# Nanobody substitutions at the surface of GrdX

The target was the GrdX protein of Zhaonella formicivorans, possibly a single domain of it, and the binder was a 114-residue nanobody.

Target sequence: MNTRCITNNPLVIKKGLPNIEPVDGNILSVLLAVESEILKGFKLLSHPMSSSIRPDIGPYKTILLSADAGDVDPESMHIIYSSIEYTENLLKNNTGAHWSKESLEDFQFIDLDIIQNFI

Starting nanobody: QVQLQESGGGLVQAGGSLRLSCAASGSKGIIKGMGWYRQAPGKQREFVAISKGDLTGYAGSVKGRFTISRDNAKNTVYLQMNSLEPEDTAVYYCNVFFNSADYWGQGTQVTVSA

Folding the sequences together gives this model.
Amino acid sequence: MNTRCITNNPLVIKKGLPNIEPVDGNILSVLLAVESEILKGFKLLSHPMSSSIRPDIGPYKTILLSADAGDVDPESMHIIYSSIEYTENLLKNNTGAHWSKESLEDFQFIDLDIIQNFI
Amino acid sequence: QVQLQESGGGLVQAGGSLRLSCAASGSKGIIKGMGWYRQAPGKQREFVAISKGDLTGYAGSVKGRFTISRDNAKNTVYLQMNSLEPEDTAVYYCNVFFNSADYWGQGTQVTVSA
């Protein structure tokens, strides 16, 4: 596998692939984990905000990173900083929705569908 | 709305050390990340180091020689530059990413003589 897959999505985690790296927590937890890896020199291979579902509505996020570290990539760094700042601002203004089990499963599927050809 | 003031540049012999400082003011919130870039004559501005929260990151060319640190009470970031080489000669710029915008200082010249 030439990618790392950072995710809080149970449906992605259930795939059990060796490149899947689970994160406990919300979307912000995933973004912060990805930020740490970018500062170690891993590059974004997917955009954190590529979903049409806003991060204060959909609770799941799956992000792909390069398998090998290099020099810190400034473009990845700026993208993740913007994504974190955007997400923090939205979550500050929203205490979060209580979603049905069915809705949570729909969010899990949508997130997986966006990235499944790349994992 | 964020103002950045660098200091600590100068002329130093190869193998020497310098410590840069950058103070931020004018923000209406907590500045979580502060960093350093540099620009040598005829080259593009390049990333040097970042301190954000508990995380630090460095360009490969400075890793092991430069150390970034912060004093959050003063909104000040420092860059300790050891084992300086002539290739480190550049204008060093302080940077803050705040409210989806980059803010830059005026720059401080670092010159490393052989």

The site was mostly helical, mixing hydrophobic and aromatic residues (L39, M77, Y81 and, in a loop, V72) with polar H78 and S82 and acidic E35, E85 and E88. Numbering is sequential along each chain and follows no antibody scheme. All structures and effects on binding were computed, and none was measured.

In the starting model, the binder's K32 (CDR1) formed a salt bridge with target E88, and its framework F47 lay against target V72 and M77. CDR2 reached target E35, L39 and Y81, while CDR3 met H78, Y81, S82 and E85. Each step altered the running best, initially this design.

## Step 1: L55->W

Predicted affinity for the L55->W variant went down. In CDR2, the binder's leucine had rested against target E35, S36 and L39. The variant could not be placed reliably, so its contacts were unknown, but tryptophan may have been too bulky here.

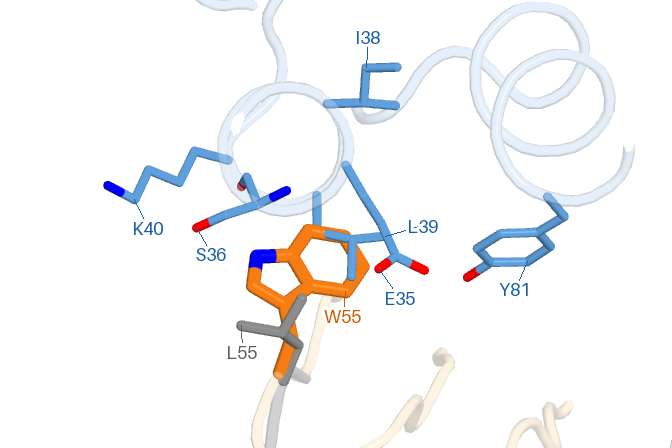
L55->W overlaid on the earlier pose near target E35, S36 and L39, with the old side chain gray, the new one orange and target residues blue. Throughout, dashed lines are the polar contacts of just the one model drawn; some don't hold up in repeat predictions, and the text doesn't count them.

## Step 2: K52->V, L55->W and Y58->L

After K52->V, L55->W and Y58->L, the binder was predicted to hold the target more loosely than the running best did. Its position was uncertain. Within CDR2, valine could not reproduce K52's salt bridge with target E35, whereas Y58 had only grazed target V72. Neither change rescued the tryptophan.

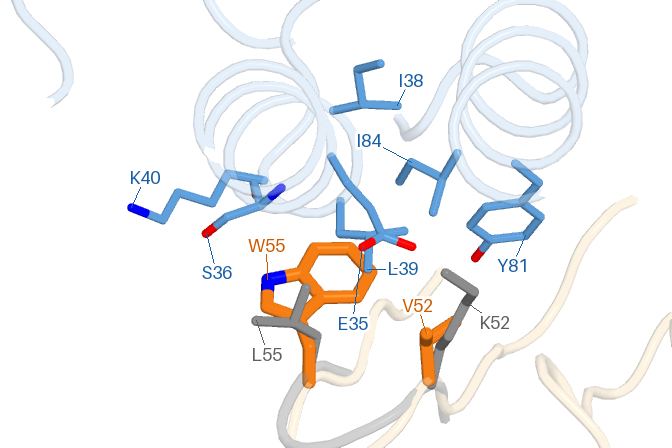
L55->W and K52->V overlaid on the earlier pose near target E35, L39 and Y81.

## Step 3: K52->R, L55->N and D102->S

It would seem that K52->R, L55->N and D102->S left predicted affinity lower. No dependable pose emerged. Arginine kept the positive charge, but asparagine made a hydrophobic contact polar, and serine shortened the CDR3 side chain that had hydrogen-bonded to target H78.

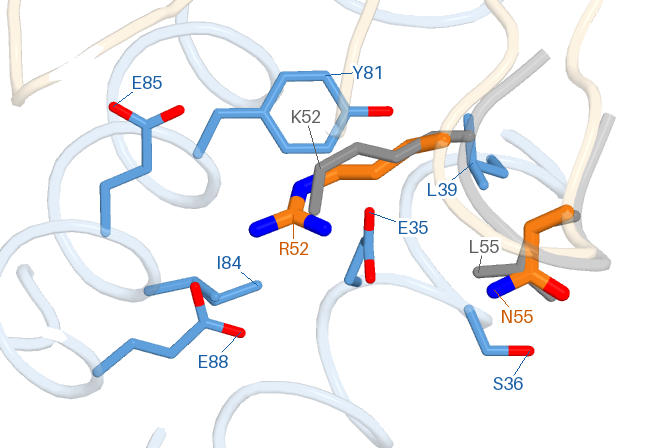
K52->R and L55->N near target E35, L39 and Y81.

## Step 4: K52->R, S100->N and D102->Y

The K52->R, S100->N and D102->Y variant lost predicted affinity. In CDR3, S100 had hydrogen-bonded to target E85 and D102 to target H78. Larger side chains may have disturbed those bonds, though the model was too uncertain to show it.

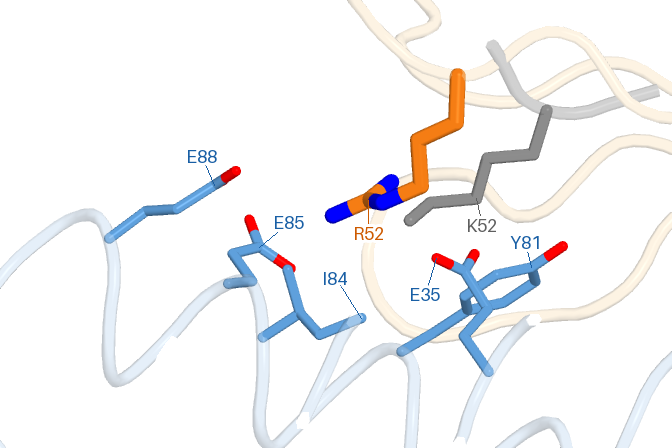
K52->R near target E35, Y81 and I84.

## Step 5: I50->S, S100->R and D102->R

With I50->S, S100->R and D102->R introduced, computed affinity fell. Serine removed CDR2 bulk that had leaned on target Y81, and long cations replaced short hydrogen-bonding groups in CDR3. Despite the acidic site, this more positive binder found no settled placement.

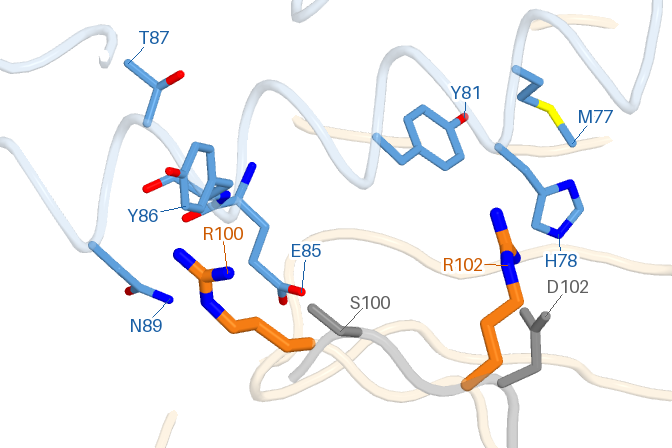
D102->R and S100->R overlaid on the earlier pose near target H78, Y81 and E85.

## Step 6: F97->V, F98->W and D102->E

Carrying F97->V, F98->W and D102->E in CDR3, the binder was expected to bind less readily. F97 had covered target H78, Y81 and S82, a span valine could hardly match. F98, which only brushed target E85, grew larger, and the acid facing target H78 lengthened. Without a trustworthy pose, these effects could not be separated.

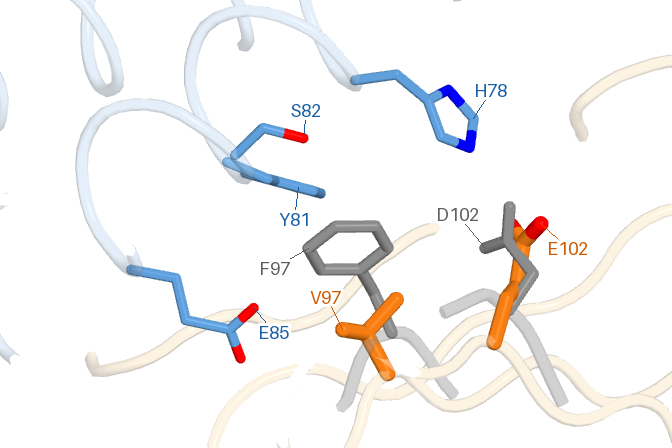
F97->V and D102->E overlaid on the earlier pose near target H78, Y81 and S82.

## Step 7: K52->R, G53->D and S100->N

Predicted affinity for the K52->R, G53->D and S100->N variant went down, and its placement was unresolved. G53 in CDR2 had made no lasting contact, but aspartate could have restricted the loop or brought negative charge near target E35. Asparagine might also have upset S100's bonding to target E85.

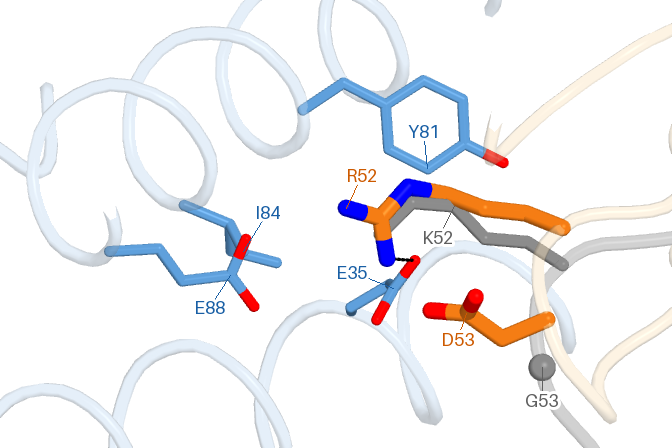
K52->R and G53->D near target E35, Y81 and E88.

## Step 8: T56->Y

After T56->Y, the modelled binder held on more loosely than the running best. This CDR2 threonine had only skimmed target L39, and the variant gave no reliable pose. So marginal a contact did not explain the loss.

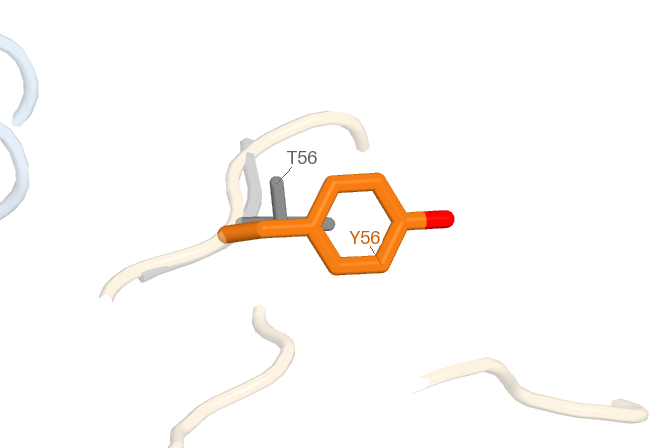
T56->Y, with no target residue close enough to be drawn.

## Step 9: F97->L

F97->L appeared to leave predicted affinity lower. Leucine remained hydrophobic but lacked the flat ring that had lain against target H78, Y81 and S82. The new arrangement was uncertain, yet this single substitution suggested that the ring's shape mattered.

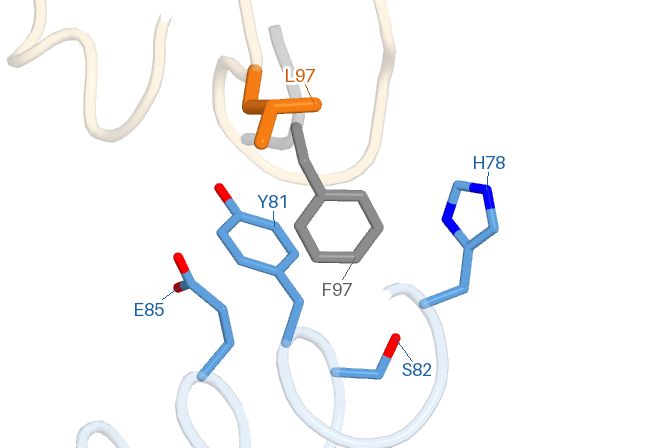
F97->L near target H78, Y81 and S82.

## Step 10: F98->L

The F98->L variant gained predicted affinity and became the running best. Leucine, like phenylalanine, only brushed target E85, so its contacts did not explain the gain. An indirect effect on CDR3 was possible. In this model, the binder's I50 lay against target L39 and M77, and its F97 against H78 and Y81.

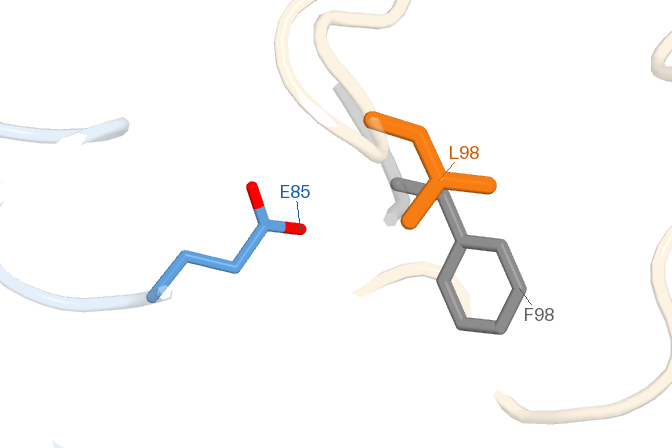
F98->L beside target E85.

## Step 11: G33->V

With G33->V introduced, computed affinity fell sharply. The CDR1 glycine had no stable contact with the target, and the variant could not be positioned with confidence. A branched side chain may have been awkward among the neighbours it had in this design.

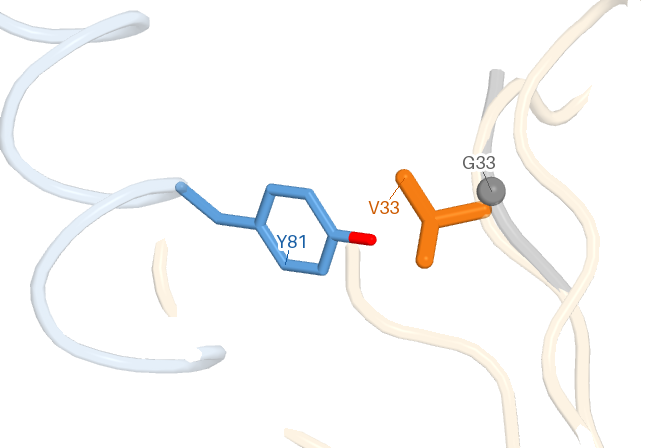
G33->V beside target Y81.

## Step 12: D102->N

Bearing D102->N, the binder was expected to bind far less readily, and its pose was uncertain. Asparagine is close to aspartate in size and can still hydrogen-bond, but it is neutral. The result suggested that the carboxylate itself suited target H78.

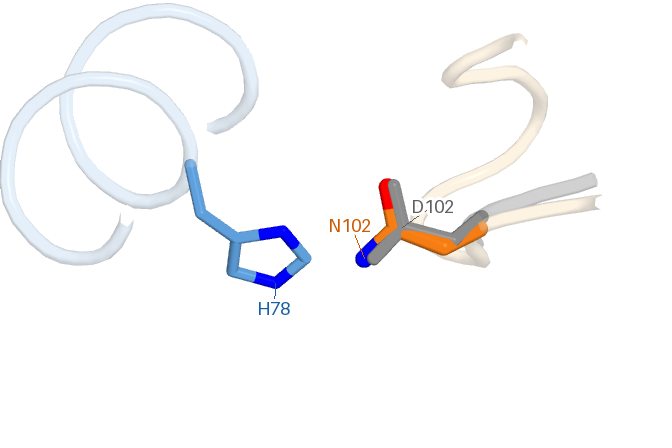
D102->N beside target H78.

## Step 13: I50->L, Y58->V and F97->Y

Predicted affinity for the I50->L, Y58->V and F97->Y variant dropped steeply. Leucine reshaped the side chain against target L39 and M77, valine shrank a peripheral residue near L39 and V72, and tyrosine added a hydroxyl by H78 and Y81. No credible pose was available to single out a cause.

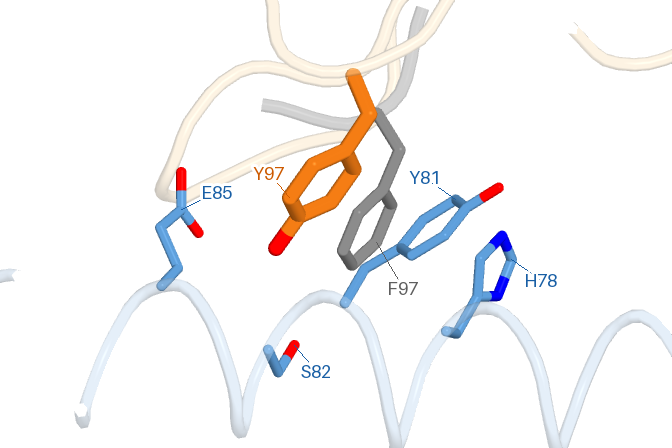
F97->Y overlaid on the earlier pose near target H78, Y81 and S82.

## Step 14: L55->I, Y58->R and D102->E

After L55->I, Y58->R and D102->E, the binder was predicted to hold on much more loosely than the running best. Its placement was unclear. Isoleucine moved the branch point beside target E35, S36 and L39, and arginine put charge near hydrophobic L39 and V72. Glutamate kept the acid but may have overreached target H78.

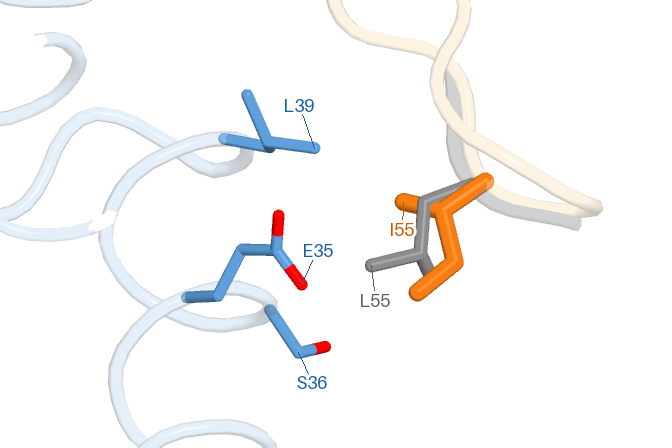
L55->I overlaid on the earlier pose near target E35, S36 and L39.

## Step 15: K52->R

It would seem that K52->R left predicted affinity higher, and it joined L98 in the running best. Arginine retained the salt bridge with target E35 and the packing against Y81, though it no longer packed on E35. Its broad, flat guanidinium group may suit an acid beside an aromatic ring. The earlier losses involving R52 therefore probably came from the accompanying substitutions or the F98 background.

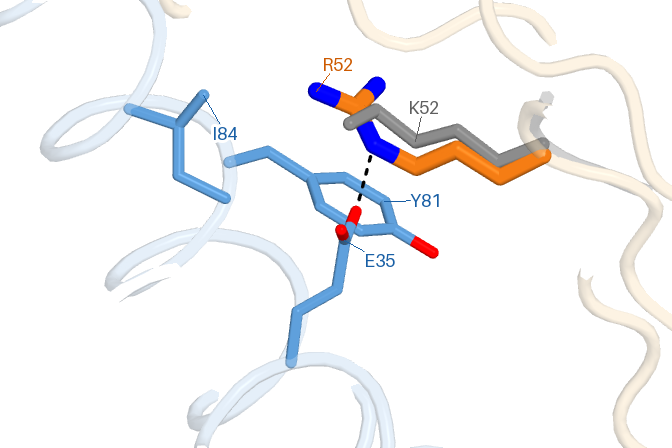
K52->R near target E35, Y81 and I84.

## Step 16: G33->V, L55->A and T56->I

The G33->V, L55->A and T56->I variant gained predicted affinity, and all three substitutions were carried forward. V33 now packed against target Y81. A55 made only glancing contact with target E35 and L39, and I56 skimmed L39 as threonine had. The binder's I50 also regained packing on Y81, and R52 packed against E35.

G33->V had been costly in step 11, so its effect depended on context. A smaller residue 55, or the arginine now at 52, may have let the binder settle around Y81, but no substitution could be credited alone.

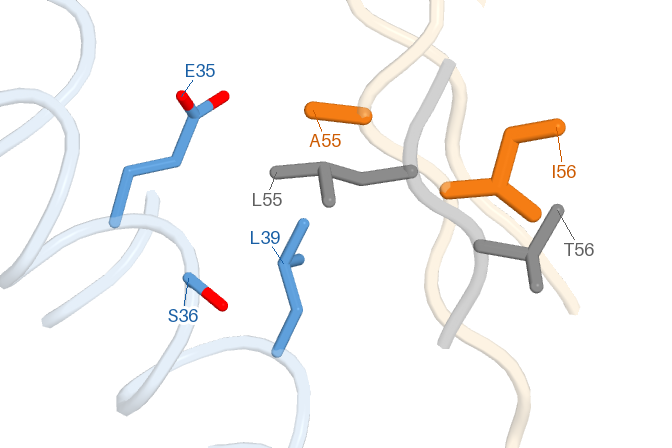
L55->A and T56->I near target E35, S36 and L39.

## Step 17: R52->S

With R52->S introduced, computed affinity fell heavily, and no reliable pose remained. Serine has neither the charge for a salt bridge with target E35 nor arginine's reach toward Y81. This supported a need for a long, positive side chain.

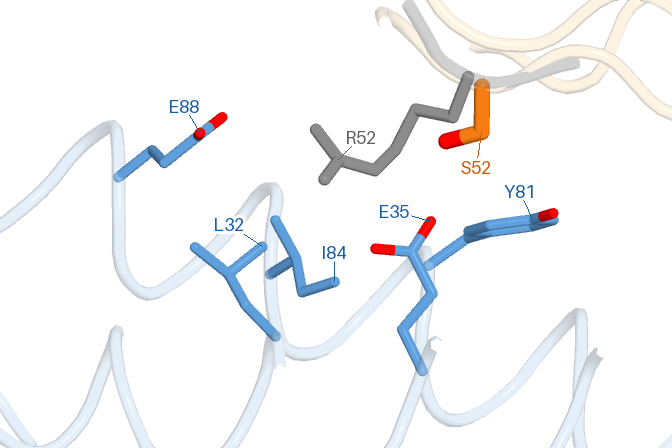
R52->S overlaid on the earlier pose near target E35 and Y81.

## Step 18: G29->Y, L98->E and A101->V

Given G29->Y, L98->E and A101->V, the binder was expected to bind about as before, so the running best stayed unchanged. Position 29 in CDR1 and position 101 in CDR3 made no sustained contact before or after. E98 lost the light touch on target E85, and R52 stopped packing against target E35. The substituted side chains apparently lay outside the core interface.

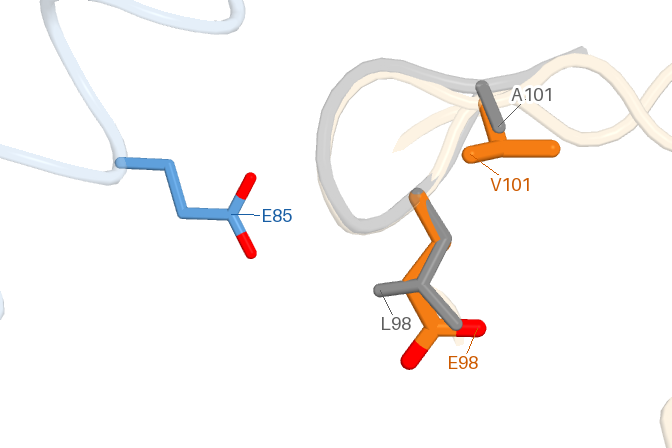
L98->E and A101->V near target E85.

## The final design and what the target wants

The best design came from step 16 and carried G33->V, K52->R, L55->A, T56->I and F98->L. Its predicted binding was far better than that of the starting nanobody, although the modelled interface was only moderately certain.

Final nanobody: QVQLQESGGGLVQAGGSLRLSCAASGSKGIIKVMGWYRQAPGKQREFVAISRGDAIGYAGSVKGRFTISRDNAKNTVYLQMNSLEPEDTAVYYCNVFLNSADYWGQGTQVTVSA

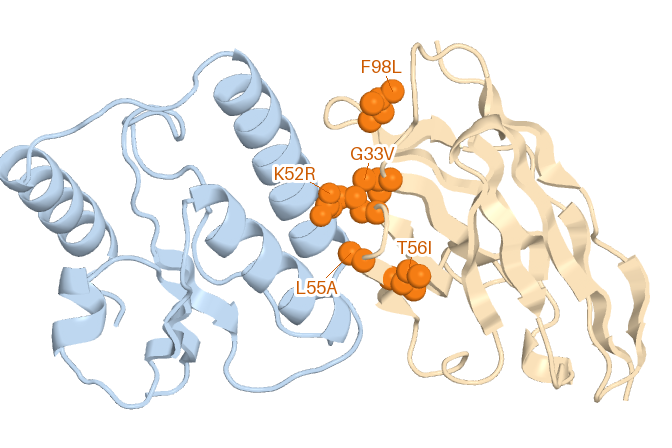
The whole final complex, with the target pale blue, the binder pale orange and side chains that differ from the start as orange spheres.

The predictions favored a binder that surrounded target Y81 with V33, I50, R52 and F97, extending the hydrophobic contact to target M77 and V72 through I50 and F47. Position 52 called for a long cation facing target E35, preferably arginine. Phenylalanine at 97 and aspartate at 102 suited target H78, and every variant that replaced either fared worse.

The final model also had the binder's K32 paired with target E88, its N99 backbone hydrogen-bonded to E85 and its S100 hydrogen-bonded to S82. K32, F47 and N99 were never varied, and I50 and S100 changed only in combinations, so their requirements were less certain.

The predictions argued against large aromatics at binder positions 55 and 56, a short neutral residue at 52, and losing the ring at 97 or the charge at 102. They favored leucine over phenylalanine at 98, and valine at 33 only in the company of R52, A55 and I56.